The target is a DUF4304 domain-containing protein from Chloroflexota.

Target sequence: MKKANFERLIKKTFLSLETKFGFKKIKTEYHSGGVIVCFQNPTTEVILNYEIGEFPWVTIADINNPEIDRTSLDWLLVELGERKTPTTDEVFLPARMDDAQLEVELQKRSAQLLRFGADFLKGDFTLLPKLQKRAEDYLAECKKIADRYTIKS

Starting binder sequence: MRLVAEIKGKYAELKWVPEGVDPKKVRPVAIAERPLNLTEESIREIAEEFAKRLNRRLRSMGLKVDYKDIYDAVLDRLKEYLDEHGIPYN

This is the structural model for those sequences.
Amino acid sequence: MKKANFERLIKKTFLSLETKFGFKKIKTEYHSGGVIVCFQNPTTEVILNYEIGEFPWVTIADINNPEIDRTSLDWLLVELGERKTPTTDEVFLPARMDDAQLEVELQKRSAQLLRFGADFLKGDFTLLPKLQKRAEDYLAECKKIADRYTIKS
Amino acid sequence: MRLVAEIKGKYAELKWVPEGVDPKKVRPVAIAERPLNLTEESIREIAEEFAKRLNRRLRSMGLKVDYKDIYDAVLDRLKEYLDEHGIPYN
């Protein structure tokens, strides 16, 4: 999907962040491979990273506690039993998507964010340390598999 | 899995390749257009493009890795490929 079309689709698809949770779009960053769109309210940042032609990622951060790293919507879904742990292929070789598939996937991710992420959107980050630990454990396991890019030099 | 860099026509490609799999059968995780005449500077620019893309993907999943480690690994794989195939750069 062209970067401008993605930005228009995000404005429509994620409107509930603004109307129900007081978010504002604070940033659109174009890069060679895609676009990053950031929404922020007083407690929470939601980051949408789109690499052209690939599965869109949704990231959530506690802006009032920046020493705790951001998390993925996917780690929240895993913690709540709503999906299985992503495979390394899903992370490093994400599915290719045409424009119609992307629109459907963004609608799904918006609905999941609103349904399962409501506590984060309201500034309740009780689960964030647990999700951070899950991501750290996952990365440690990935290091055993893909150690050449992180520690072999 | 191993990190592999390749030159394919006017493109440089970065790949995650499963053990025992031919890199030619693997879809690249990053692609960058490269100049016909490679220089040290152009190789570093390609490495930076690849490292930025990997970092964005990792950060999107809430996975934090030191950017310098990503950049150094990518640069090493690019230089390894060029040296192995006798492709000059300066």

The structures and all effects on binding described here are a model's predictions, plausible estimates that have not been measured.

## Variant 1: Ser60

If valine is put in place of Ser60, in the binder's first helix, binding is predicted to go down. The serine hydrogen-bonds to the target's Asn49 and rests against its Trp57. Valine touches both but has no hydroxyl, so the lost hydrogen bond is the likely cost. We keep the starting design.

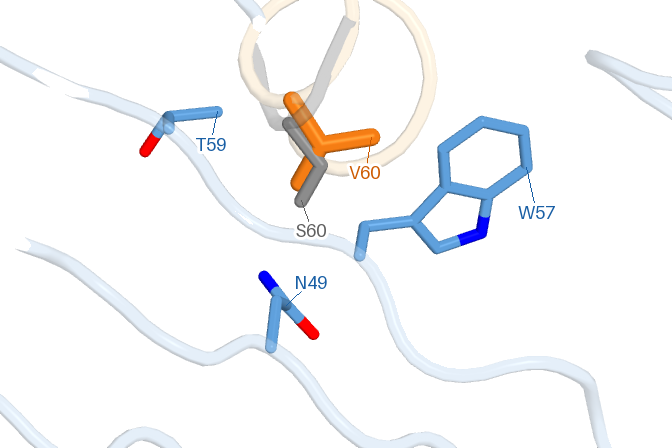
Valine in place of binder Ser60 near target Asn49, Trp57 and Thr59, with the old side chain gray, the new one orange and the target's residues blue. The close-ups each come from a single predicted structure, whose polar contacts are dashed; the description keeps to bonds found in a majority of the models.

## Variant 2: Arg56

Carrying tyrosine in place of Arg56, in the same helix, the binder is expected to bind far more weakly than the best design so far. The arginine lies against the target's His31, hydrogen-bonds to it and forms a salt bridge with target Glu51. With tyrosine, the model finds no reliable way to place the binder. A rigid, neutral ring presumably cannot stand in for a flexible, positive side chain here.

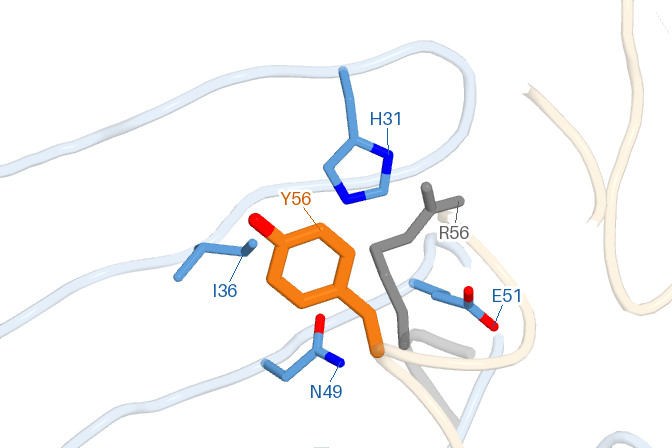
Tyrosine in place of binder Arg56, with target His31, Ile36, Asn49 and Glu51.

## Variant 3: Arg77

Serine in place of Arg77, in the binder's second helix, seems not to matter for predicted binding. Neither side chain holds a lasting contact with the target, which probably explains why such a change in size and charge is tolerated. The substitution is not kept.

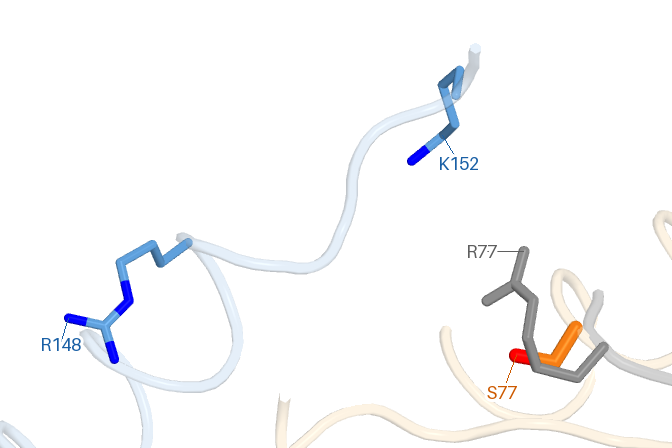
Serine in place of binder Arg77, with target Arg148 and Lys152.

## Variant 4: Arg2 and Arg77

With asparagine in place of Arg2, in the first strand, and tyrosine in place of Arg77, the binder ends up binding worse in the model. Neither arginine has a consistent partner on the target. The new asparagine grazes target Lys144 and Arg148, and the tyrosine settles against Arg148. These added contacts do not explain the decline, and we cannot assign it to either substitution. Both are dropped.

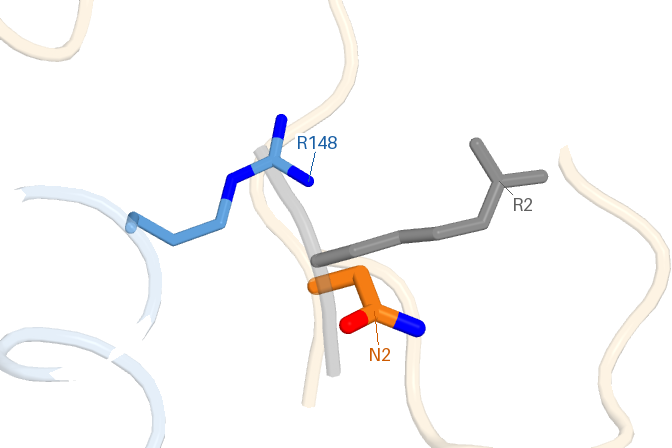
Asparagine in place of binder Arg2, with target Arg148.

## Variant 5: Gly62

If leucine goes in place of Gly62, in the loop after the first helix, predicted binding falls sharply. The glycine sits just within reach of target Arg70, Thr71, Ser72 and Ala135, while the leucine variant has no dependable docked arrangement. Glycine takes up little room and allows backbone angles that other residues resist, so either crowding or a strained turn could be responsible.

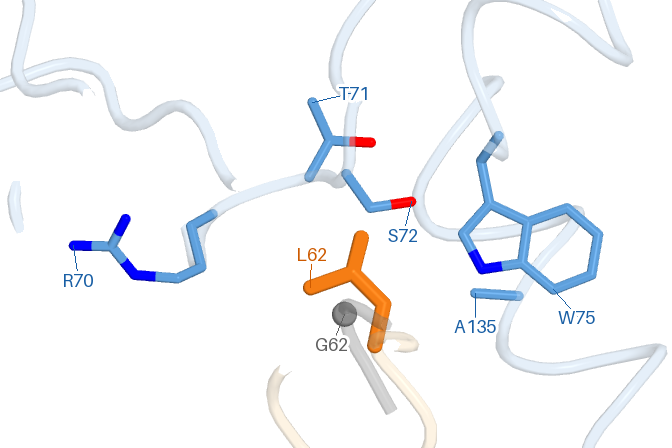
Leucine in place of binder Gly62, with target Arg70, Thr71, Ser72, Trp75 and Ala135.

## Variant 6: Arg2

Carrying lysine in place of Arg2, the binder is predicted to bind much like the best design so far. The positive charge is preserved, and neither residue engages the target steadily. There seems to be little to gain or lose, and we stay with the starting design.

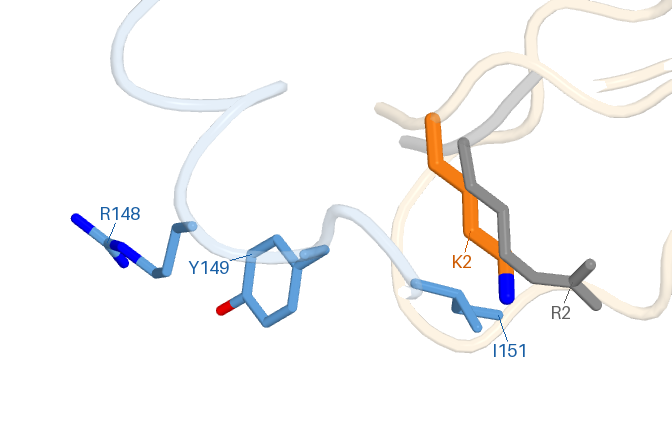
Lysine in place of binder Arg2, with target Arg148, Tyr149 and Ile151.

## Variant 7: Leu58

Phenylalanine in place of Leu58, in the first helix, seems to help binding in the prediction. Leucine leans on the target's Phe92, and the larger ring reaches Val91 as well, plausibly covering this hydrophobic patch more fully.

Other contacts shift too. Binder Met1 meets target Leu93, and binder Arg57 gains hydrogen bonds to the backbone of target Glu90 and Val91. Meanwhile, binder Ser60 loses touch with target Trp57, and binder Met61 with target Trp75 and Pro86. This variant becomes the best design so far.

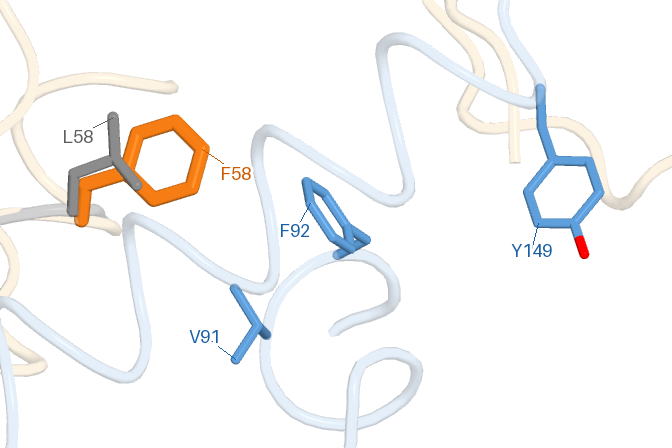
Phenylalanine in place of binder Leu58, with target Val91, Phe92 and Tyr149.

## Variant 8: Leu63

As for phenylalanine in place of Leu63, in the loop after the first helix, the binder ends up with better predicted binding. Leucine sits among target Trp75, Ala135 and Tyr138. Phenylalanine retains these neighbors and extends to Val91 and Leu139, although binder Val65 lets go of Leu139. A site lined with aromatic and aliphatic groups suits a broad nonpolar ring, which probably fills it better. We carry Phe63 forward along with Phe58.

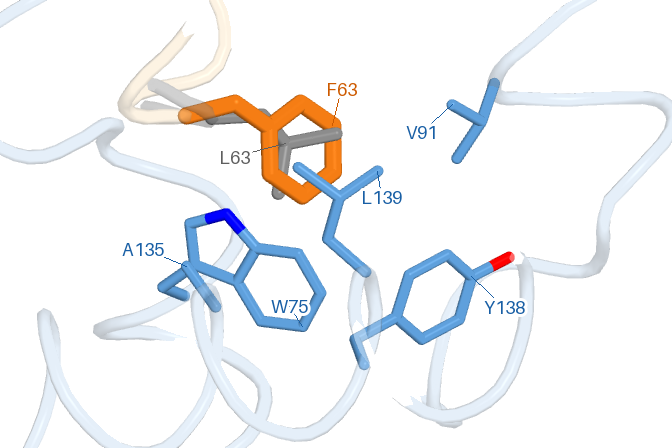
Phenylalanine in place of binder Leu63, with target Trp75, Val91, Ala135, Tyr138 and Leu139.

## Variant 9: Glu49

If aspartate is put in place of the binder's Glu49, in the first helix, binding is expected to stay flat. Glutamate only brushes target Ser32, whereas the shorter aspartate hydrogen-bonds to it. Binder Arg53 also bonds to Ser32 but gives up its salt bridges with target Glu51 and Glu54. Among other shifts, binder Pro18 and Arg27 gain contacts, and binder Arg57 loses its bond to the backbone of target Glu90. Gains and losses may simply cancel, and Glu49 stays.

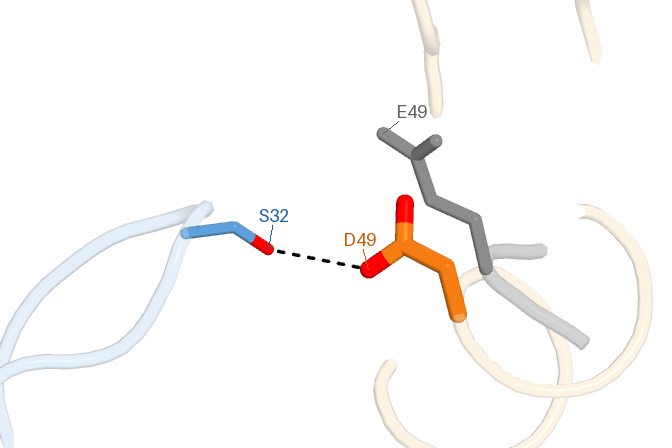
Aspartate in place of binder Glu49, with target Ser32.

## Variant 10: Arg56 and Arg57

Carrying asparagine in place of Arg56 and tryptophan in place of Arg57, both in the first helix, the binder is predicted to be much weaker than the best design so far. Asn56 only skims target Ile36 and Asn49, losing the arginine's hydrogen bond to His31 and salt bridge with Glu51. The new tryptophan lies on target Val91 and Phe92, giving up the arginine's backbone bonds to Glu90 and Val91 and its contact with Pro94. Target Glu54 also changes partners, from binder Arg53 to Arg27.

Losing Arg56 is a reasonable suspect, given variant 2, but the tryptophan may contribute. Neither substitution is kept.

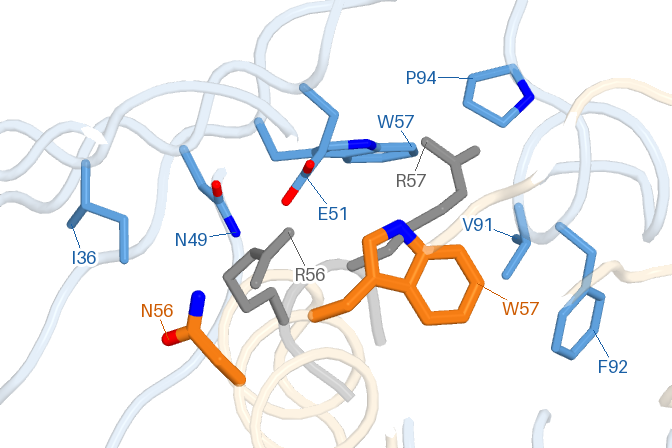
Asparagine in place of binder Arg56 and tryptophan in place of binder Arg57, with target Ile36, Asn49, Glu51, Trp57, Val91, Phe92 and Pro94.

## Variant 11: Lys52

Glutamate in place of Lys52, in the first helix, appears to make no difference to computed binding. Neither residue keeps hold of the target, so even a charge reversal seems harmless at this position. Lys52 remains.

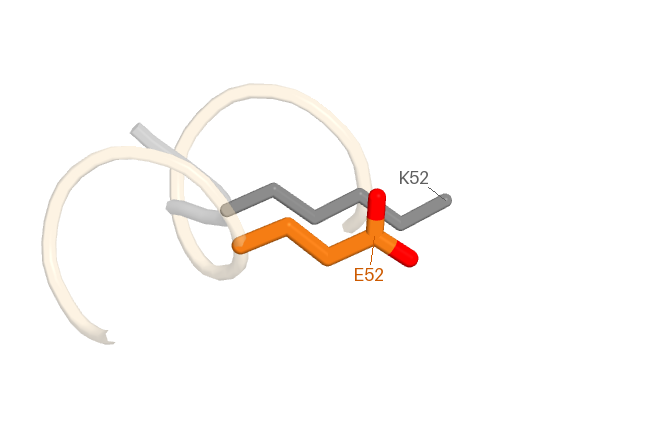
Glutamate in place of binder Lys52, with no target residue close enough to be drawn.

## Variant 12: Trp16

With valine in place of Trp16, in the second strand, the binder is modelled as binding worse. Both residues touch target Phe92, but valine offers much less surface than an indole ring. Binder Arg57 loses its bonds to the backbone of target Glu90 and Val91, and binder Met61 its backbone bond to target Ser72, though binder Arg27 and Ser60 gain contacts. The bulky tryptophan may help seat the binder, and we keep it.

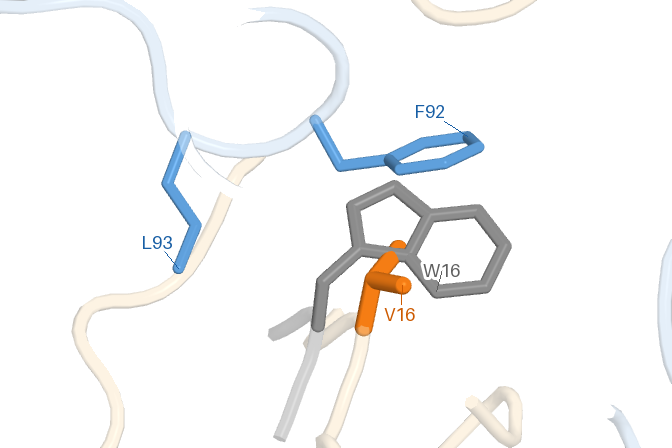
Valine in place of binder Trp16, with target Phe92 and Leu93.

## Variant 13: Arg57 and Met61

If serine goes in place of Arg57 and glutamine in place of Met61, both in the first helix, predicted binding goes up. Serine gives up the arginine's contacts with target Glu90, Val91 and Pro94 and makes only glancing contact with target Trp57. Glutamine preserves methionine's packing against target Trp57 and Val91 and its backbone bonds to Ser72 and Trp75. It also adds a hydrogen bond to the Val91 backbone, previously a partner of the arginine.

Elsewhere, binder Pro18 meets target Leu93, binder Arg27 bonds to the backbone of target Pro94, and binder Ser60 returns to target Trp57. Glutamine may suit the site because it can both pack and hydrogen-bond, while serine may free up room. Their effects cannot be separated, and we carry both forward.

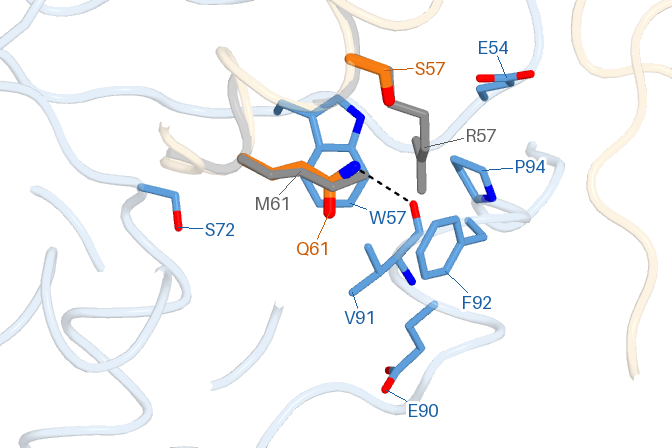
Serine in place of binder Arg57 and glutamine in place of binder Met61, with target Glu54, Trp57, Ser72, Glu90, Val91, Phe92 and Pro94.

## Variant 14: Glu19 and Arg53

Carrying glutamine in place of Glu19, in a loop, and asparagine in place of Arg53, in the first helix, the binder is expected to be far weaker than the best design so far. Glu19 has no regular target partner, whereas Arg53 forms salt bridges with target Glu51 and Glu54. The model cannot place this variant with confidence.

A short, neutral side chain facing that acidic patch is the likelier cause, but neither substitution is tested alone. Variant 9 also loses those salt bridges without a penalty while keeping the arginine, so the charge may matter more than the exact pairing. Both substitutions are dropped.

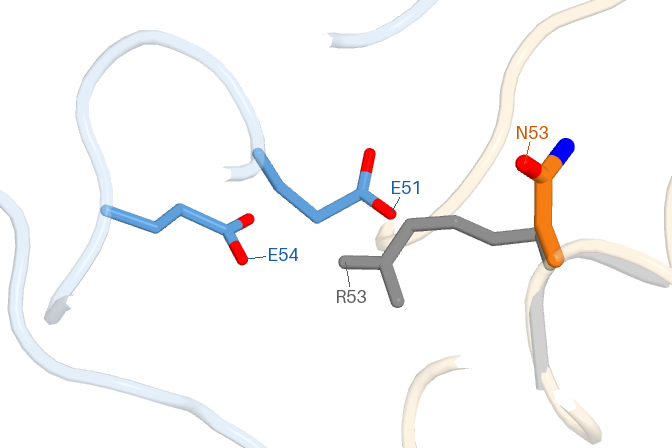
Asparagine in place of binder Arg53, with target Glu51 and Glu54, the variant being laid onto the earlier design's pose.

## Variant 15: Phe63

Valine in place of Phe63 seems to hurt predicted binding badly. It reaches target Leu139 but no longer Trp75, Val91, Ala135 or Tyr138. Binder Val65 regains Leu139 and binder Arg59 shifts from target Glu67 to Asp69, while binder Phe58 slips off target Phe92 and binder Ser60 loses its backbone bond to target Thr59. Read alongside variant 8, this suggests that the site needs bulk as well as hydrophobicity. Phe63 stays.

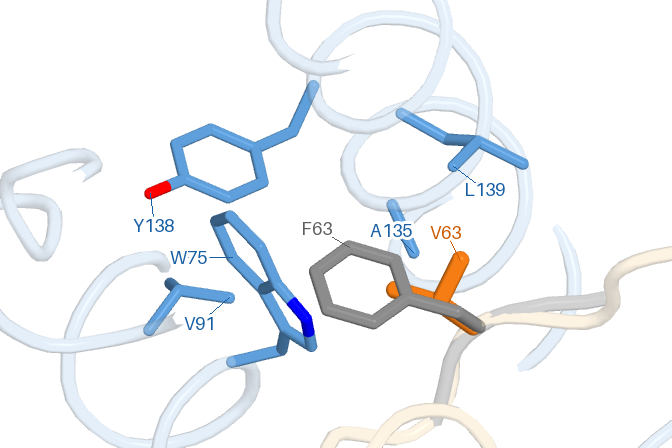
Valine in place of binder Phe63, with target Trp75, Val91, Ala135, Tyr138 and Leu139.

## The resulting design

The best design overall is variant 13, which differs from the start at Ser57, Phe58, Gln61 and Phe63. It is predicted to bind far better than the starting design, and its interface is modelled with confidence.

Final binder sequence: MRLVAEIKGKYAELKWVPEGVDPKKVRPVAIAERPLNLTEESIREIAEEFAKRLNRSFRSQGFKVDYKDIYDAVLDRLKEYLDEHGIPYN

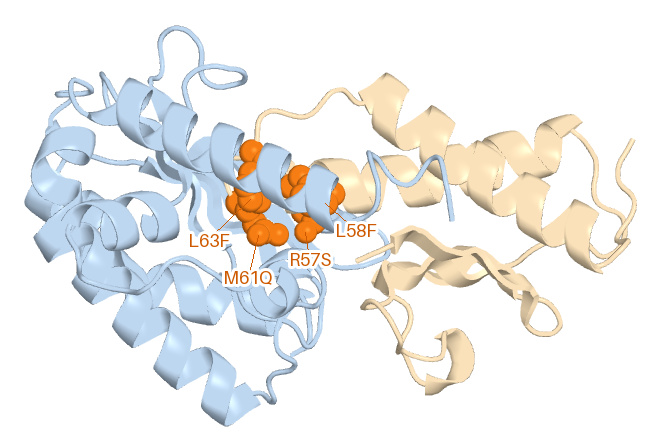
The whole final complex, with the target pale blue, the binder pale orange and the side chains that differ from the start as orange spheres.

## What this target wants

The predictions favor large aromatic side chains against the target's hydrophobic surfaces: binder Trp16 and Phe58 at target Phe92, and binder Phe63 among target Trp75, Val91, Ala135, Tyr138 and Leu139.

On the polar side, they favor binder Arg56 at target His31 and Glu51, probably binder Arg53 at target Glu51 and Glu54, and a small hydrogen-bonding residue, binder Ser60, at target Asn49. Binder Ser57 and Gln61 are favored as a pair, with the glutamine bonding to the target's Val91 backbone.

They argue against shrinking binder positions 16 or 63, putting bulk at Gly62, removing the hydroxyl of Ser60, or neutralizing the arginines that face the acidic patch. The single substitutions tried at binder positions 2, 49, 52 and 77 leave predicted binding about the same, and extra contacts near target Arg148 bring no predicted benefit.